Client: The target is human BTB/POZ domain-containing protein 19 (BTBD19).

Target sequence: MEPLGLVVHGKAEPFSAALRSLVNNPRYSDVCFVVGQERQEVFAHRCLLACRCNFFQRLLGTEPGPGVPSPVVLSTVPTEAFLAVLEFLYTNSVKLYRHSVLEVLTAAVEYGLEELRELCLQFVVKVLDVDLVCEALQVAVTFGLGQLQERCVAFIEAHSQEALRTRGFLELSAAALLPLLRSDKLCVDEAELVRAARSWARVGAAVLERPVAEVAAPVVKELRLALLAPAELSALEEQNRQEPLIPVEQIVEAWKCHALRRGDEARGAPCRRRRGTLPREHHRFLDLSFK

Starting minibinder: SKIVWIRIWAWRHSPERIIRYAWEEAREYAEEGYEVYIFIYGGTEEELRRILEALKELLEKAGLKVEVEIKDGTIYIEARE

A model of the two together, with the target as the first chain:
């Protein structure tokens, strides 16, 4: 048997405060980061970074030589988010804010900081609102954060009309938009969803310098055109002539559904009503479960 | 040595703008002696391959030693003199 010993602990707050005082402090620093578009200098301490973070251990490499620390440029991380990462590494704690948490989360993913990532995820879910949710969804899809993605999709399903009007929605990648368009649970009429998709594609066309139809091509099949009233489908054809969005073949298939009066389950999503919407009179012929 | 880490969101820029920006930044930093790391997130598979091929060609023609990889929808580029 080993001799009995007792682990005793000093007060945590004074210990953390001492280490926090070293964050961005040139005293004893041996590395300087240049962060963000403003190229803000941030001083740091190799021993703390390397022992707490394998990414920094590899990035910083060997011990510094004599003389002035070599700069490390991190061109797009905002200074506030980088300082939050440093505070976490130095003190094992950090104050998170709604305005910066997605950038802190991004940095945590990039630097392989699993605990900080999980803490940020919990915070994002807690502060999720209509104005944040689409940006959070984009981060989740970009980095494969499945639980965050599911929570964002669920939030948008419950707040569909509001979420579709946000700038965050218009700025989604096609990959982030697809899970939304595939959802049977959206609480938005299909005609409104088509208008939202056109607005999204217009913003994408300007940003990506591509035609609207090219931007929309990855996602338009998820639009359920058979759910449109005939007058709405006719209006879509006119809009499509002036500004192409949807392949003519997809519009033709929607007309075939109306003309043949078939709620064809074999067609799958194109005929299935979004569960968050009330049935409309023209859906009677499409929904086999409707009576 | 000197290190620069450049992050680009692919869905926010045309492929042509991404290529131009990344090329110019990498060349400028490499001429100053930096090891250049470029990460391009979130494009379609076709767009990412197009960007990768163009950047590799441009960087190699400029005389840089380039290592590239596509993994999980992200381009990773390491360039140095």
């Amino acid at each position: 048997m080993e001799p009995l010993g007792l682990v005793v602990h000093g007060k945590a707050e004074p210990f953390s405060a001492a280490l926090r005082s070293l964050v961005n402090n040139p005293r004893y620093s041996d590395v300087c980061f240049v962060v963000g578009q403003e190229r803000q200098e941030v001083f740091a301490h190799r021993c703390l970074l390397a022992c707490r973070c394998n990414f920094f251990q590899r990035l910083l490499g060997t011990e510094p030589g004599p003389g002035v620390p070599s700069p490390v440029v991190l061109s797009t991380v905002p200074t506030e988010a980088f300082l939050a990462v440093l505070e976490f590494l130095y003190t094992n704690s950090v104050k998170l804010y709604r305005h910066s948490v997605l950038e802190v989360l991004t940095a945590a993913v990039e630097y392989g900081l699993e605990e900080l990532r999980e803490l940020c995820l919990q915070f994002v879910v807690k502060v999720l609102d209509v104005d944040l949710v689409c940006e959070a969804l984009q981060v989740a899809v970009t980095f494969g954060l499945g639980q965050l993605q599911e929570r964002c999709v669920a939030f948008i399903e419950a707040h569909s009309q509001e979420a579709l009007r946000t700038r965050g929605f218009l700025e989604l990648s096609a990959a982030a938009l697809l899970p939304l368009l595939r959802s049977d649970k959206l609480c938005v009429d299909e005609a409104e969803l088509v208008r939202a998709a056109r607005s999204w594609a217009r913003v994408g066309a300007a940003v990506l310098e591509r035609p609207v139809a090219e931007v929309a091509a990855p996602v338009v099949k998820e639009l359920r055109l058979a759910l449109l009233a005939p007058a709405e489908l006719s209006a879509l054809e006119e809009q499509n002539r002036q500004e192409p969005l949807i392949p003519v073949e997809q519009i033709v298939e929607a007309w075939k559904c109306h003309a043949l009066r078939r709620g064809d389950e074999a067609r799958g999503a194109p005929c299935r009503r979004r569960r968050g919407t009330l049935p409309r009179e023209h859906h009677r012929f499409l929904d086999l479960s409707f009576k | 040595s000197k290190i620069v880490w450049i992050r680009i969101w692919a869905w926010r820029h045309s492929p042509e703008r991404i290529i131009r920006y990344a090329w110019e930044e990498a060349r400028e930093y490499a001429e100053e002696g930096y090891e250049v790391y470029i990460f391009i997130y979130g494009g379609t598979e076709e767009e990412l391959r197009r960007i990768l091929e163009a950047l590799k060609e441009l960087l190699e023609k400029a005389g840089l030693k380039v290592e590239v990889e596509i993994k999980d929808g992200t381009i990773y580029i390491e360039a140095r003199e």

Consultant: All structures and binding changes here are computed predictions, not measurements.

Client: Would V4M/W11N/S14E in the binder tighten or loosen its grip?

Consultant: Loosen it greatly, the model predicts. In the starting design, binder V4 rests against target V73, W11 against Q138, T142 and S173, and S14 hydrogen-bonds to E209. The variant cannot be placed reliably on the target. Losing the large ring or putting an acid near E209 could be responsible.

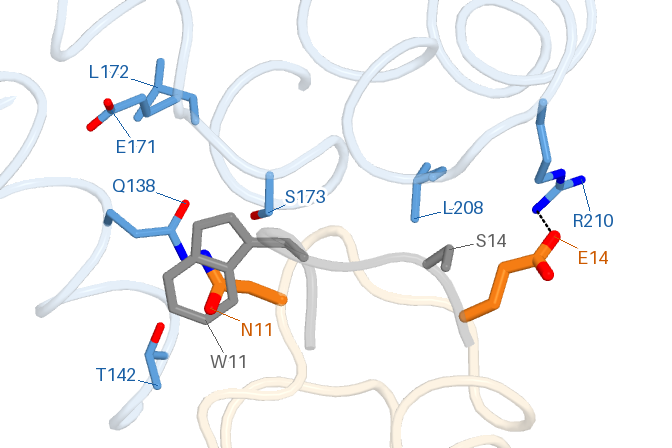
W11N/S14E, with old side chains gray, new ones orange, and target residues including Q138, T142, S173 and L208 blue. Each close-up shows one of several predicted models, with close polar atoms joined by dashes; some don't hold up in repeat predictions, and the text doesn't count them.

Client: Does I3F raise, lower or preserve binding?

Consultant: It is predicted to preserve it. Either side chain on this first strand meets target L59 and V72, suggesting room for different hydrophobic shapes. An added backbone hydrogen bond to target P71 brings no clear benefit, so the starting design remains the incumbent.

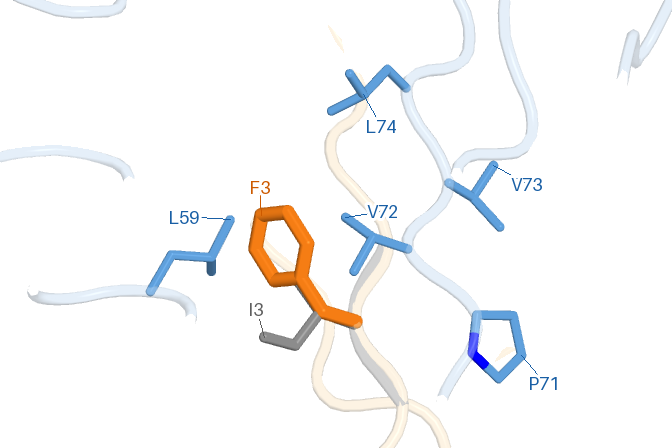
I3F beside target L59, P71, V72, V73 and L74.

Client: Where does W5Y/R20A/E47M land relative to the incumbent?

Consultant: On par in the predictions, so it is not kept. Binder Y5 retains the backbone pairing with target V73 and S75, trading contact with F55 for a hydrogen bond to E110. Binder M47 gives up a salt bridge to target R210, while position 20 has no lasting contact either way. Gains and losses may cancel.

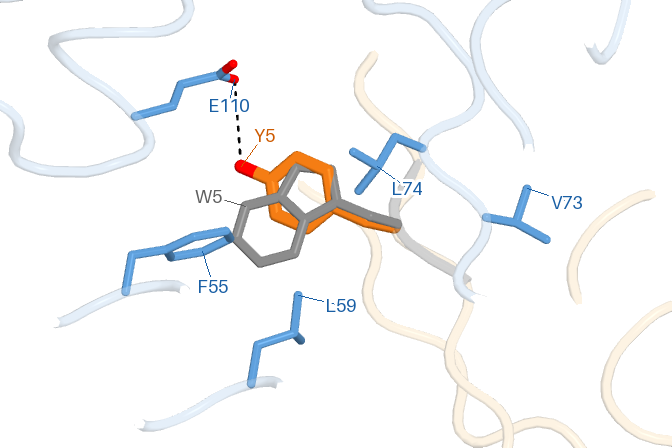
W5Y among target F55, L59, V73, L74 and E110.

Client: What does F39R do to complex formation?

Consultant: It is predicted to favor it, and this variant becomes the incumbent. On the binder's second strand, F39 has no stable target contact, whereas arginine just reaches target E110. Binder R7 also gains a hydrogen bond to target T76. Attraction between the new positive charge and E110 is a plausible reason.

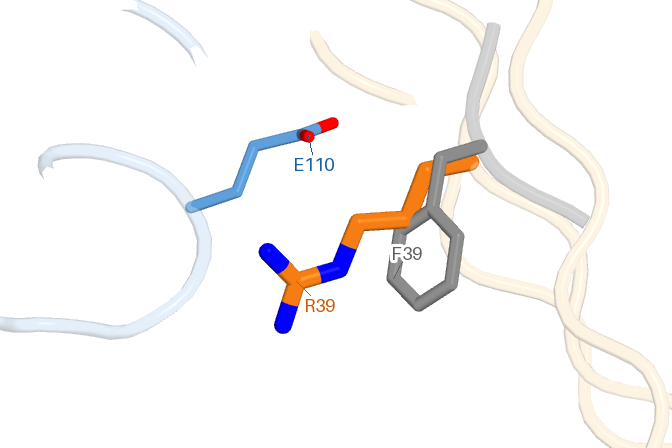
F39R near target E110.

Client: Would S1T/W9V/S14I tighten or loosen the grip?

Consultant: Loosen it sharply, by prediction. Binder W9 lies against target T106 and F143, which the small valine no longer reaches. Binder I14 still meets target L208 but lacks serine's hydroxyl for bonding to E209. Position 1 grazes target S70 either way, so the other two substitutions are likelier culprits.

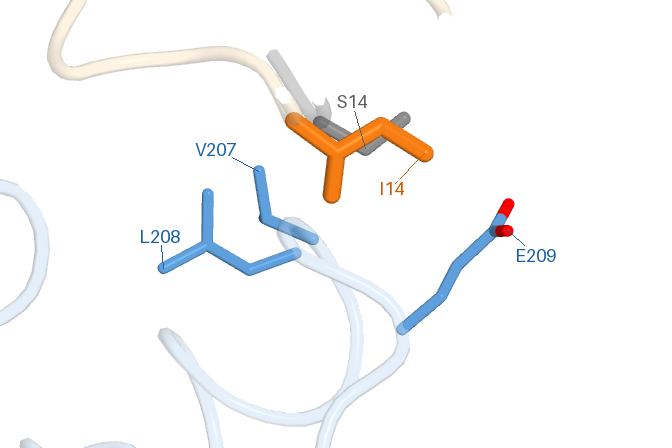
S14I beside target V207, L208 and E209.

Client: Does Y37W/E45P raise, lower or preserve binding?

Consultant: Preserves it, as modelled, and the incumbent stays. On the second strand, W37 reaches target L59, which tyrosine does not steadily touch here. However, binder I3 loses target V72 and W5 loses F55, perhaps offsetting that gain. Position 45, in the second helix, stays outside the interface.

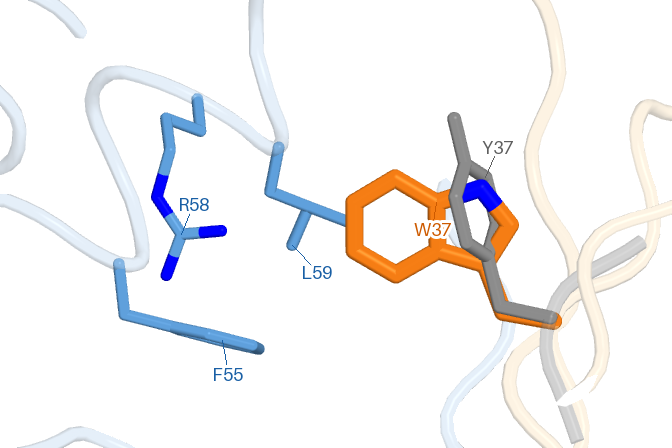
Y37W near target F55, R58 and L59.

Client: Where does K2E/R12K land?

Consultant: Level with the incumbent in predicted binding, so neither is retained. Both loop positions keep their neighbors: binder residue 2 touches target P71 despite the charge reversal, and residue 12, still positive, brushes V207 and L208.

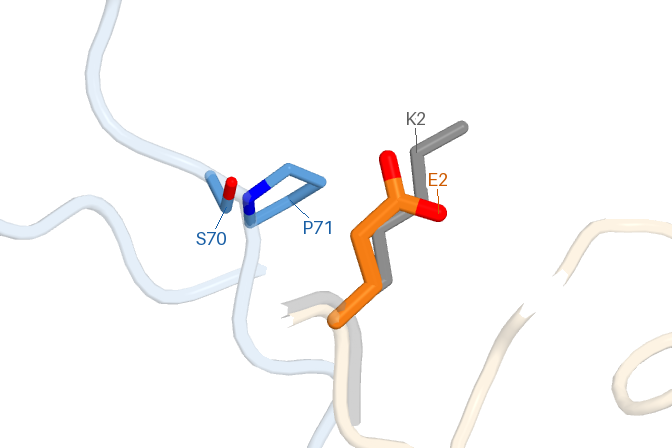
K2E beside target S70 and P71.

Client: How does E25Q affect complex formation?

Consultant: It is predicted to leave it unaffected, and is set aside. Neither the acid nor the amide at this position in the first helix holds a target contact, so the charge seems to matter little.

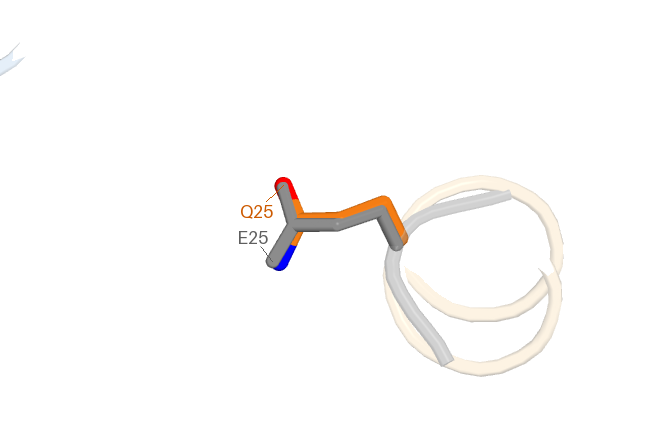
E25Q, with no target residue close enough to draw.

Client: Would E47M alone tighten or loosen the grip?

Consultant: Neither, the model suggests, so the incumbent stands. The binder's second helix loses its salt bridge to target R210, and methionine only skims L208. Binder P15 now meets R210 and S14 gains a backbone hydrogen bond with target V207, which may compensate.

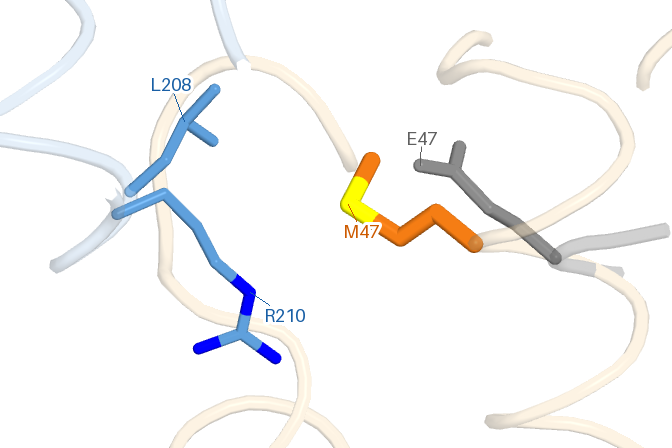
E47M near target L208 and R210.

Client: Does W5F/V36I/T44S/E45P raise, lower or preserve binding?

Consultant: Raises it slightly in the prediction, and all four substitutions enter the incumbent. Like tryptophan, binder F5 sits against target F55 and L74 and pairs its backbone with V73 and S75, so a smaller ring appears sufficient. The other three positions have no stable target contact before or after. Elsewhere, binder Y37 reaches target L59, and binder R39 hydrogen-bonds to the backbone of E110. No single substitution can take the credit.

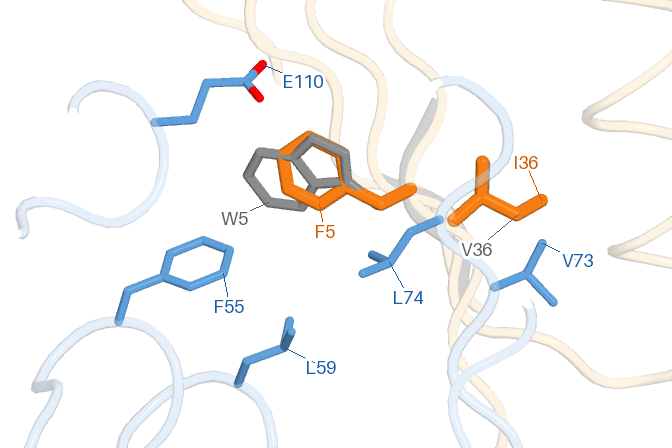
W5F/V36I with target F55, L59, V73, L74 and E110.

Client: Where does R17N/Y41F land relative to that incumbent?

Consultant: Below it, by prediction. On the first helix, short, neutral N17 cannot maintain arginine's salt bridge to target E209. On the second strand, F41 still touches target E110, T142 and F143 but lacks the hydroxyl that bonds to E110. Either loss could matter, and a new salt bridge from binder R39 to E110 apparently does not make up the difference.

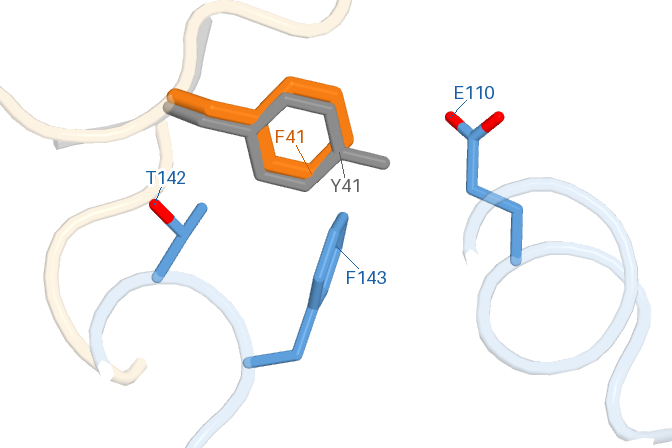
Y41F beside target E110, T142 and F143.

Client: What does K2E alone do to complex formation?

Consultant: It is predicted to disfavor it. Residue 2 touches target P71 either way, so its own contacts do not explain the result. Farther off, binder R7 loses its close fit against target T76, and binder E16 approaches the like-charged target E209, which may contribute.

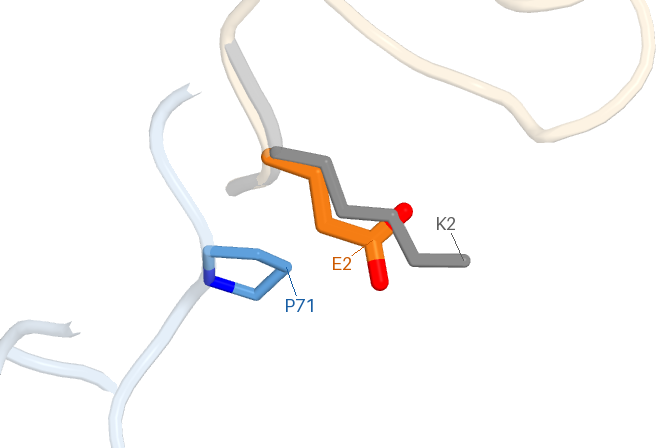
K2E next to target P71.

Client: Would K2E/Y21W tighten or loosen the grip?

Consultant: Loosen it, according to the model. Binder E2 again stays by target P71, and neither ring at position 21 in the first helix engages the target. The cost may be indirect: binder R17 loses its salt bridge to target E209, and binder R39 comes near the positive target R58.

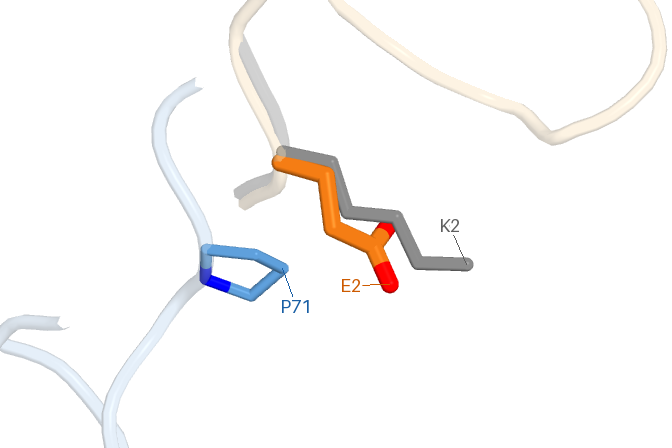
K2E with target P71.

Client: Does Y37W alone raise, lower or preserve binding?

Consultant: It is expected to preserve it, leaving the incumbent in place. Tyrosine touches only target L59, while the larger tryptophan also covers F55 and R58. Yet binder I3 loses target V72 and Y41 loses T142, so contact may simply be redistributed.

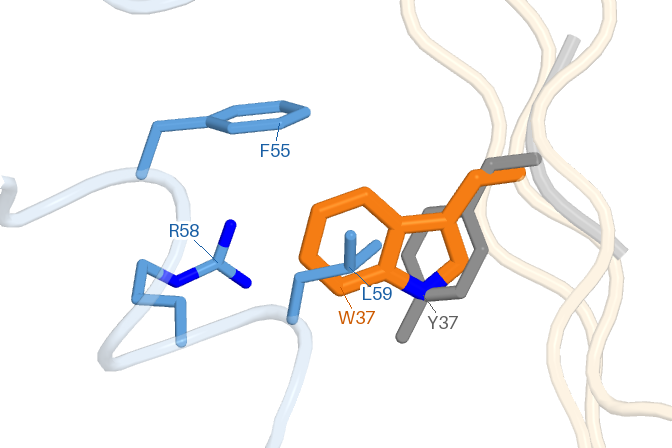
Y37W against target F55, R58 and L59.

Client: Where does K2E/R12K/Y37W land?

Consultant: Slightly above the incumbent in predicted binding, so all three are kept. Binder residue 2 now leaves target P71 for S70 and forms a salt bridge with R46. Binder W37 extends from target L59 to F55 and R58, K12 grazes L208 as well as V207, and binder E78 gains a salt bridge to R58. Since K2E alone fares worse and Y37W alone is neutral, the benefit seems to depend on the combination, though no step isolates R12K.

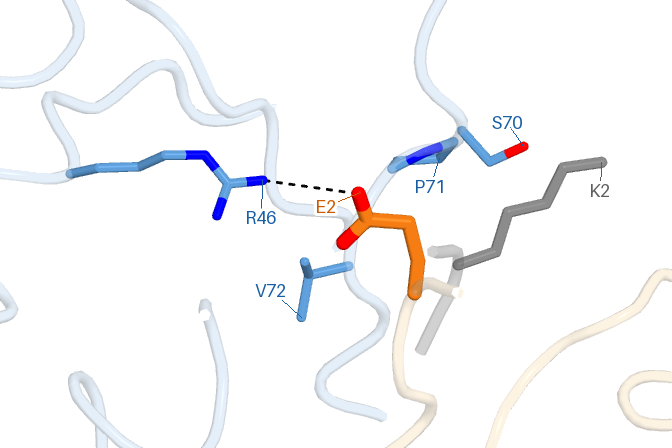
K2E among target R46, S70, P71 and V72.

Client: Which design is best overall?

Consultant: That last one, carrying K2E/W5F/R12K/V36I/Y37W/F39R/T44S/E45P. Its interface is confidently modelled, and its predicted binding is far better than the starting design's.

Final sequence: SEIVFIRIWAWKHSPERIIRYAWEEAREYAEEGYEIWIRIYGGSPEELRRILEALKELLEKAGLKVEVEIKDGTIYIEARE

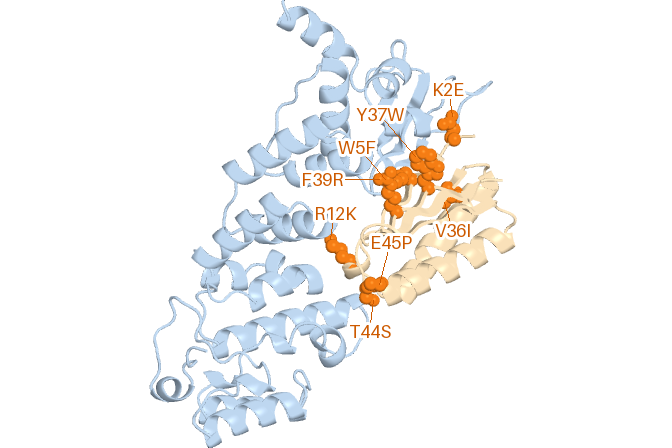
The final complex, with the target pale blue, the binder pale orange, and side chains differing from the start as orange spheres.

Client: What does this target want from a binder?

Consultant: The predictions favor a first strand whose positions 3 and 5 pair with the target backbone at V73 and S75. Hydrophobic side chains at binder 3, 5 and 37 cover target F55, L59 and L74, with some latitude in size. Large aromatics at binder 9 and 11 suit the surface around target T106, Q138, T142 and F143.

They also favor positive charges and hydrogen-bond donors facing the target's acids: binder R7, R39 and Y41 around E110, and R17 at E209. F39R is the only substitution that improves predicted binding on its own. An acid at binder 2 looks useful only where it reaches target R46.

Avoid shrinking binder W9 or W11, replacing S14 with an acidic or hydrophobic residue, or removing R17's charge or Y41's hydroxyl, bearing in mind that each of these warnings comes from a step with several substitutions.